Fitting a nanobody to the lactose-specific IIa component

How does a binder grip a helical surface where oily side chains lie among polar and charged ones? It has to cover the former while leaving the latter with water or a suitable partner. That is the problem at this site on the lactose-specific IIa component of the PTS system from Bacillota. All structures and binding changes here are computed, not measured.

Target sequence: MTKEDVQMLAFQMISLAGNAMDCFYNSLLEKQQGNQQQSDELFEEGEKNLNECHQIQTNLIQEETRGGELPYSLIMTHAQDHFTNALNWKMMVKLLMNDKT

Starting nanobody: QVQLQESGGGLVQPGGSLRLSCAASGFTSIYQPMSWVRQAPGEGREWVSYIFQGLGITYYADSVKGRFTIARDNVKNTLYLLMDSLKSDDTAVYYCARYTFFPPNPADPSPIDVWGQGTQVTVSS

Modelled complex:
Amino acid sequence: MTKEDVQMLAFQMISLAGNAMDCFYNSLLEKQQGNQQQSDELFEEGEKNLNECHQIQTNLIQEETRGGELPYSLIMTHAQDHFTNALNWKMMVKLLMNDKT
Amino acid sequence: QVQLQESGGGLVQPGGSLRLSCAASGFTSIYQPMSWVRQAPGEGREWVSYIFQGLGITYYADSVKGRFTIARDNVKNTLYLLMDSLKSDDTAVYYCARYTFFPPNPADPSPIDVWGQGTQVTVSS
Repeated sequence: MTKEDVQMLAFQMISLAGNAMDCFYNSLLEKQQGNQQQSDELFEEGEKNLNECHQIQTNLIQEETRGGELPYSLIMTHAQDHFTNALNWKMMVKLLMNDKT
Repeated sequence: QVQLQESGGGLVQPGGSLRLSCAASGFTSIYQPMSWVRQAPGEGREWVSYIFQGLGITYYADSVKGRFTIARDNVKNTLYLLMDSLKSDDTAVYYCARYTFFPPNPADPSPIDVWGQGTQVTVSS
């Protein structure tokens, strides 16, 4: 893969993971306001975006394990931070929503 | 879920300036890019400008570079297009649009999931 290819994938991951993170956060806010349907829709949107981001990361891991070249990119490091944060938000929001039904 | 409503269009003389606004109702995110797209009478839609606020990235079509500025106010949930040095060729209906995620080609309209209804800009002497 070229450095430009890695950077483009990083942009896509940041967009997907960042939006997922925002969706999970706002899902909780909507539930707190009594808007359960909007809360559920946002959580589902977050899950869809996070799953797409996860698929990009899985493909990159498979490329690296097959001996493919993955050039270093600071933007990709930033993308991994966003992915991890979105995973953490998903888990936290699930706990808060299930605990207070 | 999300609705986009443009405003600020109107009649202006060549060389004039205009600011378009696009108010979003409902959930929006800095990680979903937005753009302005215009349609002149009898023409197809032409991409004008694009912003991905999550990384601070903006792009402009060559026809508007140096004259137009795109900006996004996340507190007001509003996208802007500042248009300077307007020409008769800028006459069009201007639409704001939201992408589902960062597109591989910023000019590619395929991932747009929400369109506004448009605002008319007319540049005439």

Numbering runs sequentially along each chain rather than by an antibody scheme. Each variant is made from, and compared with, the best design so far.

What is the verdict on phenylalanine 102 to valine? Neutral for predicted binding, so phenylalanine stays. In CDR3, valine trades the target's Met8 for Gln12 and Ser15, but still meets its Phe11. The hydrogen bond to Ser15 survives, probably because it uses the binder's backbone.

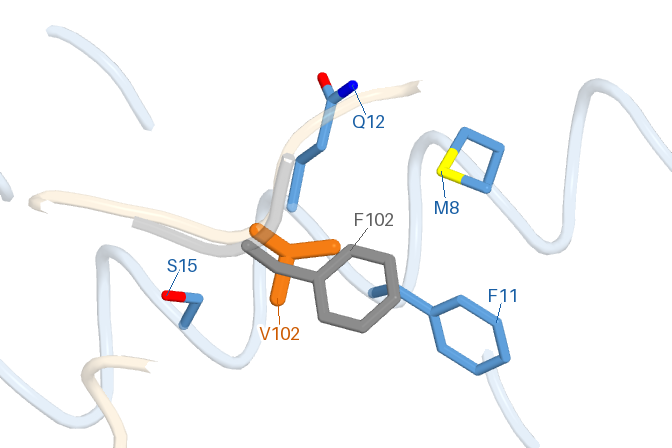
Phenylalanine 102 (old, gray) to valine (new, orange), with target Met8, Phe11, Gln12 and Ser15 in blue. Here and below, any dashes link polar atoms that lie close in one sampled model; the text goes by what most predictions agree on, which may be fewer bonds.

How should serine 29 to tyrosine plus phenylalanine 102 to tyrosine rank? Far below the start, by prediction. Ser29 in CDR1 hydrogen-bonds to target Asp22, and binder Phe102 lies against target Met8 and Phe11. The variant cannot be placed reliably, and neither substitution can be blamed alone.

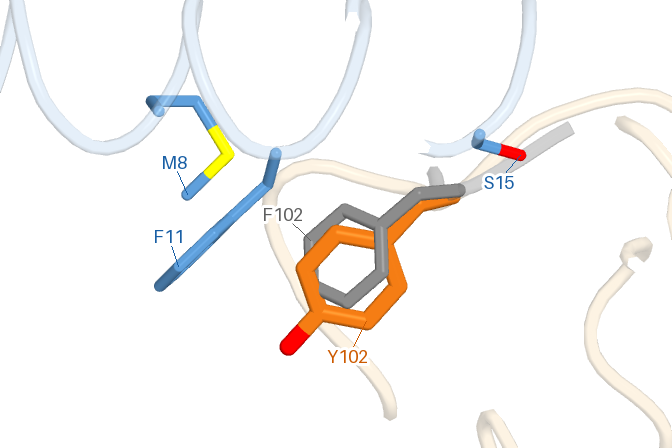
Phenylalanine 102 to tyrosine, laid onto the earlier pose, with target Met8, Phe11 and Ser15.

What would you expect from proline 104 to arginine? Expect stronger binding, probably, and the substitution carries forward. Both CDR3 residues only graze target Met8 and Gln12, so these contacts leave the gain unexplained, though attraction to nearby acidic groups is plausible.

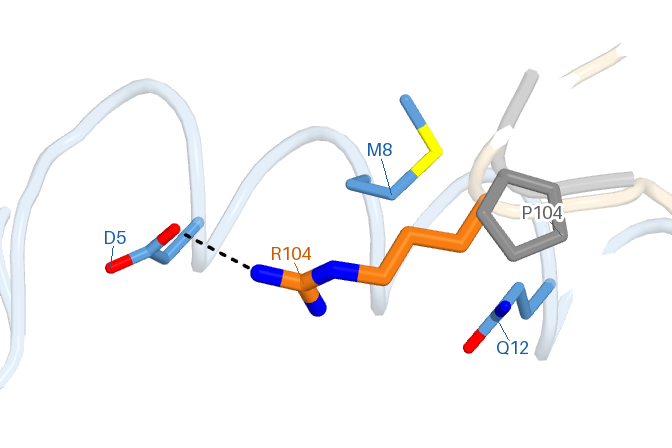
Proline 104 to arginine, with target Asp5, Met8 and Gln12.

Would you keep isoleucine 57 to tyrosine? Drop it; predicted binding suffers. Either CDR2 side chain meets target Phe11. Elsewhere, binder Gln32 gains a hydrogen bond to target Asn19 while binder Tyr31 loses its packing against target Ser15, suggesting that the larger ring shifts the fit.

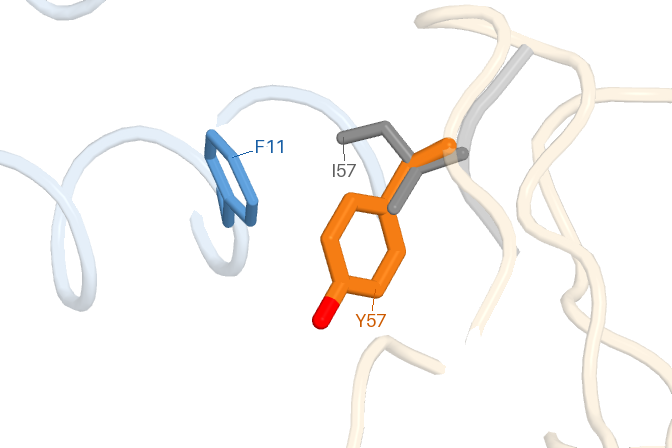
Isoleucine 57 to tyrosine, with target Phe11.

Verdict on proline 33 to tyrosine with arginine 104 to isoleucine? Predicted to be very detrimental. Pro33 in CDR1 only brushes target Ser15, as binder Arg104 does target Met8 and Gln12. No dependable complex emerges for the pair, and those light contacts do not explain the loss.

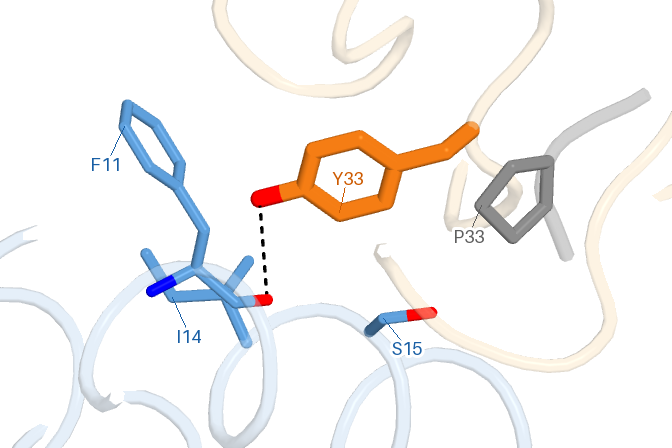
Proline 33 to tyrosine, with target Phe11, Ile14 and Ser15.

Where does tyrosine 31 to glutamine rank? Far below the best design so far in computed binding. Tyr31 in CDR1 touches target Ile14, Ser15, Gly18, Asn19 and His82, hydrogen-bonding to His82 and, through its backbone, to Ser15. Glutamine's placement is uncertain, but its flexible amide probably cannot replace a broad ring.

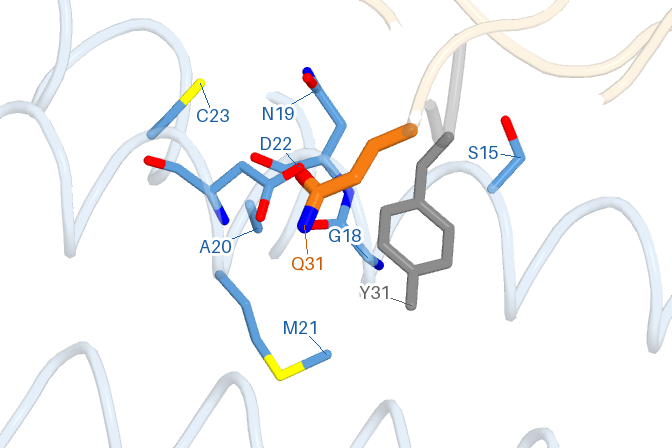
Tyrosine 31 to glutamine, laid onto the earlier pose, with target Ser15 and Gly18 through Cys23.

What should follow from proline 103 to valine? Expect stronger binding, so valine is retained. Proline skims target Met8 and Gln12, whereas valine makes no lasting contact. The contacts offer no explanation; removing proline's constraint may let CDR3 settle differently.

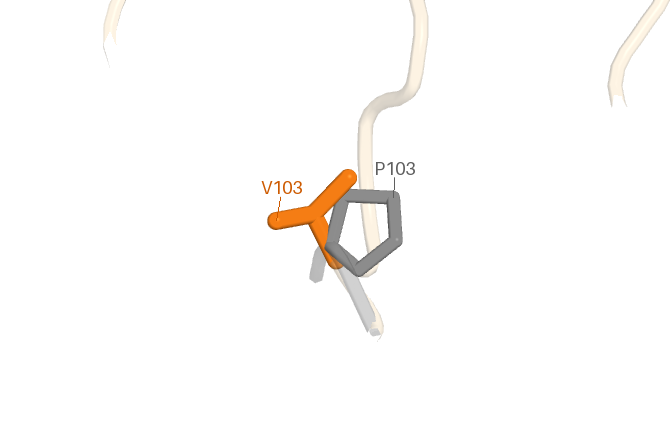
Proline 103 to valine, with no target residue close enough to draw.

Keep or drop threonine 100 to arginine? Keep it; modelled binding improves. From CDR3, threonine scarcely reaches target Asn49, while arginine hydrogen-bonds to it and forms a salt bridge with target Glu52. These gains apparently outweigh the like charge of nearby target Lys48.

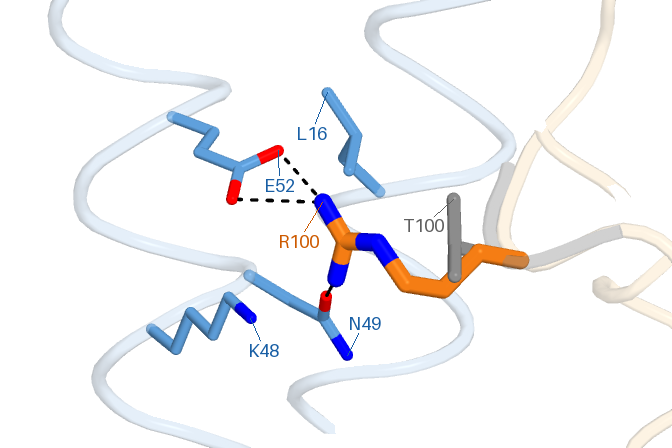
Threonine 100 to arginine, with target Leu16, Lys48, Asn49 and Glu52.

What is the verdict on serine 29 to tryptophan with tyrosine 31 to arginine? Very detrimental, by prediction. CDR1 gives up both the hydroxyl that bonds to target Asp22 and the ring that spans target Ile14, Gly18 and His82. Without a trustworthy pose, the new contacts are unknown.

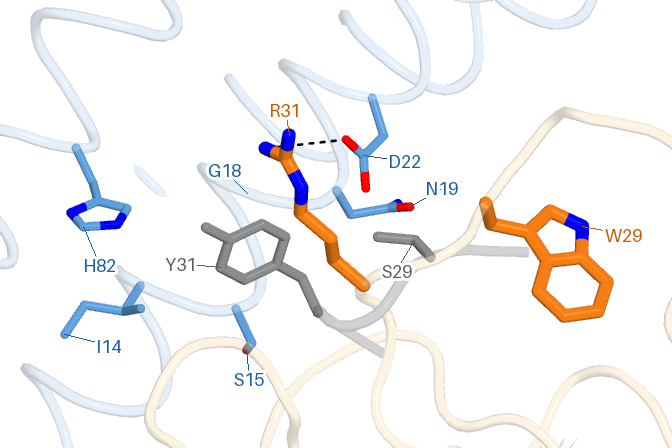
Serine 29 to tryptophan and tyrosine 31 to arginine, with target residues including Gly18, Asp22 and His82.

How should glutamine 53 to serine rank? Level with the best design so far in predicted binding, and glutamine stays. Neither CDR2 residue engages the target consistently, which probably explains the indifference.

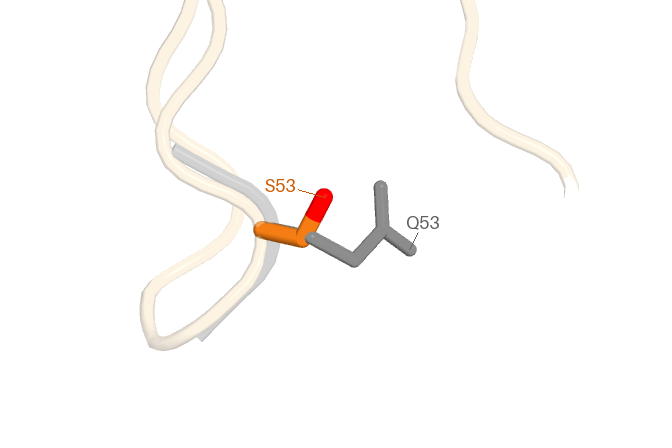
Glutamine 53 to serine, with no target residue near enough to show.

What would you expect from serine 29 to tyrosine with tyrosine 31 to arginine? Expect much weaker binding. Again the CDR1 side chains facing target Asp22 and His82 are replaced, and no reliable arrangement results. Losing binder Tyr31 might suffice, but the pair does not isolate it.

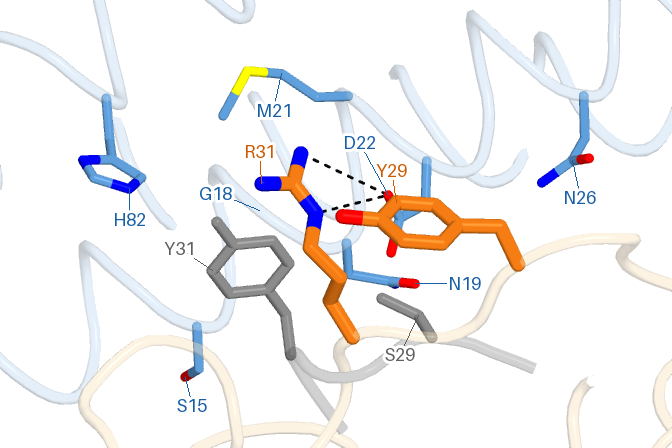
Serine 29 to tyrosine and tyrosine 31 to arginine, with target residues including Asp22, Asn26 and His82.

Would you keep tyrosine 31 to serine? Drop it; computed binding suffers. Serine preserves the backbone hydrogen bond to target Ser15 and still touches Gly18 and Asn19 on that helix, but appears too short for target Ile14 and His82. Binder Arg100 also loses its hydrogen bond to target Asn49.

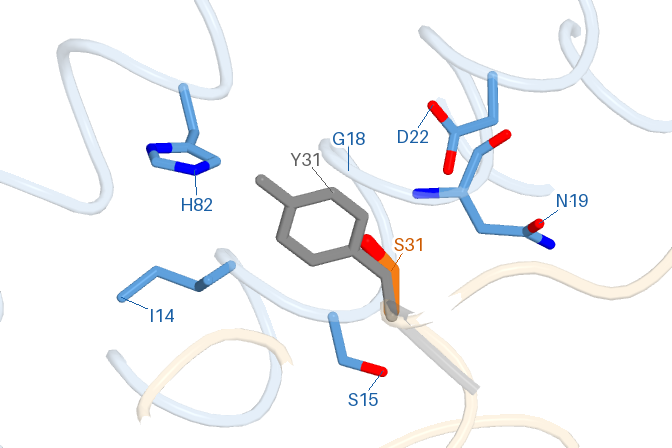
Tyrosine 31 to serine, with target residues including Ile14, Ser15 and His82.

Verdict on phenylalanine 27 to valine? Predicted neutral, so phenylalanine remains. The CDR1 ring rests against target Asp22, Cys23, Asn26 and Leu42, whereas valine reaches only Asn26. The extra coverage evidently adds little.

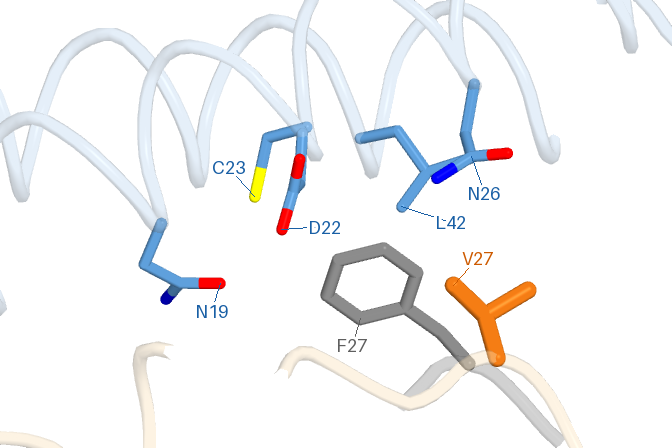
Phenylalanine 27 to valine, with target Asn19, Asp22, Cys23, Asn26 and Leu42.

Where should glutamine 32 to isoleucine rank? Far below the best design so far, by prediction. This CDR1 position keeps target Asn19 and adds Asp22, while binder Phe27 loses target Asp22, Cys23 and Asn26. Since shrinking Phe27 is tolerated, the likelier cause is a branched, oily side chain that suits polar neighbours poorly or distorts the loop.

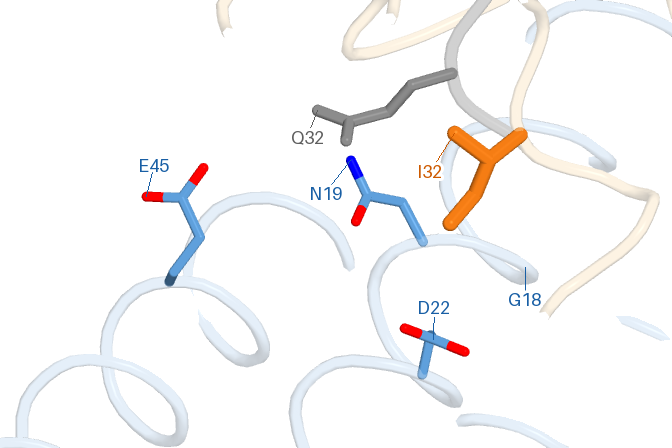
Glutamine 32 to isoleucine, with target Gly18, Asn19, Asp22 and Glu45.

What should follow from phenylalanine 101 to leucine? Expect roughly unchanged binding; phenylalanine stays. In CDR3, leucine lets go of target Gln12 but retains the hydrophobic contact with target Leu16, which may be enough. Binder Phe102 also loses Gln12, and binder Arg100 sheds both its bond to target Asn49 and its closeness to target Lys48, changes that may offset each other.

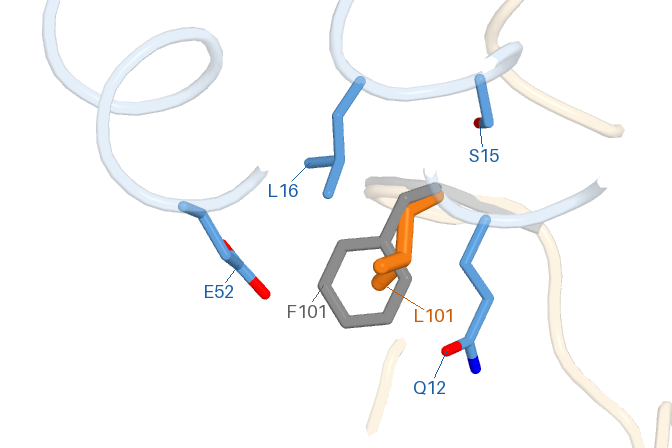
Phenylalanine 101 to leucine, with target Gln12, Ser15, Leu16 and Glu52.

Keep or drop glycine 54 to tyrosine with proline 109 to tyrosine? Keep both; predicted binding improves. Where glycine has no lasting contact, Tyr54 in CDR2 lies against target Ile14 and His82 and hydrogen-bonds to target His78 and His82. Binder Leu55 gives up Ile14, while binder Tyr31 and Arg100 gain packing against target Asp22 and Lys48, respectively, and binder Asp113 nears the like-charged target Glu45. Position 109 in CDR3 stays unengaged, so Tyr54 is the likelier contributor, though no variant separates them.

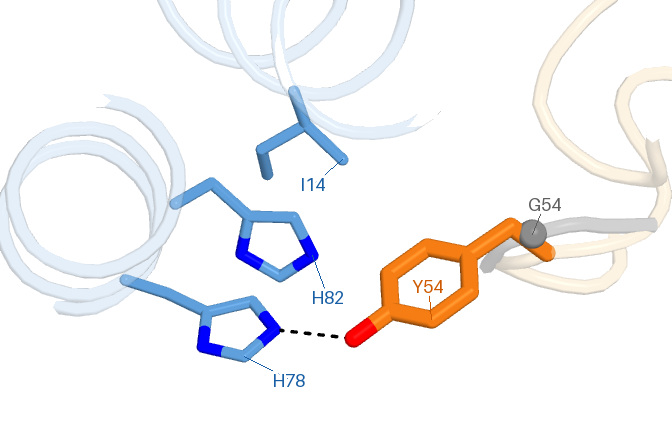
Glycine 54 to tyrosine, with target Ile14, His78 and His82.

What is the verdict on tyrosine 31 to alanine? Very detrimental to predicted binding. Alanine keeps the backbone bond to target Ser15 but loses target Ile14, Asp22 and His82. The binder's hydrogen bonds to target His78 and Asn49 also disappear, as does its Phe102 contact with target Met8, suggesting that the ring steadies the wider interface.

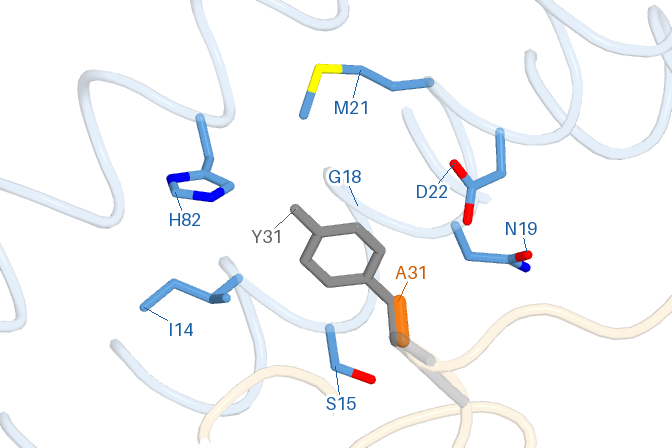
Tyrosine 31 to alanine, with target residues including Ile14, Ser15, Asp22 and His82.

Which design ranks best overall? The one carrying Tyr54, Arg100, Val103, Arg104 and Tyr109. Its interface is confidently modelled, and its predicted binding is far better than the start's.

Final nanobody: QVQLQESGGGLVQPGGSLRLSCAASGFTSIYQPMSWVRQAPGEGREWVSYIFQYLGITYYADSVKGRFTIARDNVKNTLYLLMDSLKSDDTAVYYCARYRFFVRNPADYSPIDVWGQGTQVTVSS

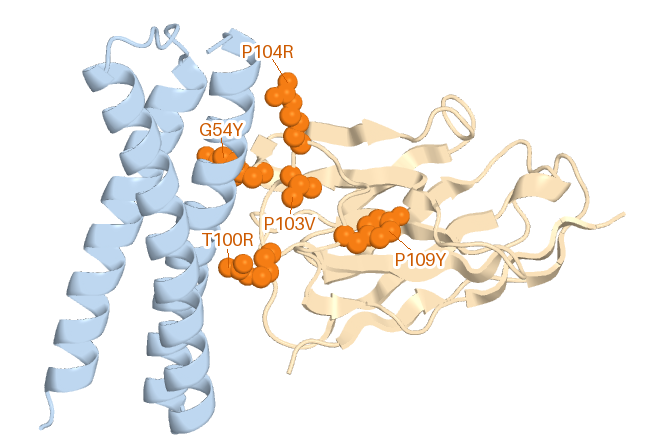
The final complex, with the target pale blue, the binder pale orange and side chains that differ from the start as orange spheres.

What does this target want from a binder? The predictions favor tyrosine at binder position 31, spanning target Ile14, Gly18 and His82, and probably another at 54 facing target His78 and His82. They favor arginine at binder positions 100 and 104, which in the final model form salt bridges with target Glu52 and with Glu4 and Asp5, respectively, and valine over proline at binder position 103. Hydrophobic side chains at binder positions 55, 57, 101 and 102 cover target Met8, Phe11 and Leu16. Smaller hydrophobic residues are individually tolerated at the binder's 27, 101 and 102.

On the binder, the predictions disfavor replacing Tyr31, putting isoleucine in place of polar Gln32, or enlarging Ile57 to tyrosine. Bulky aromatics at 29 or 33 also look risky, although they appear only alongside other substitutions.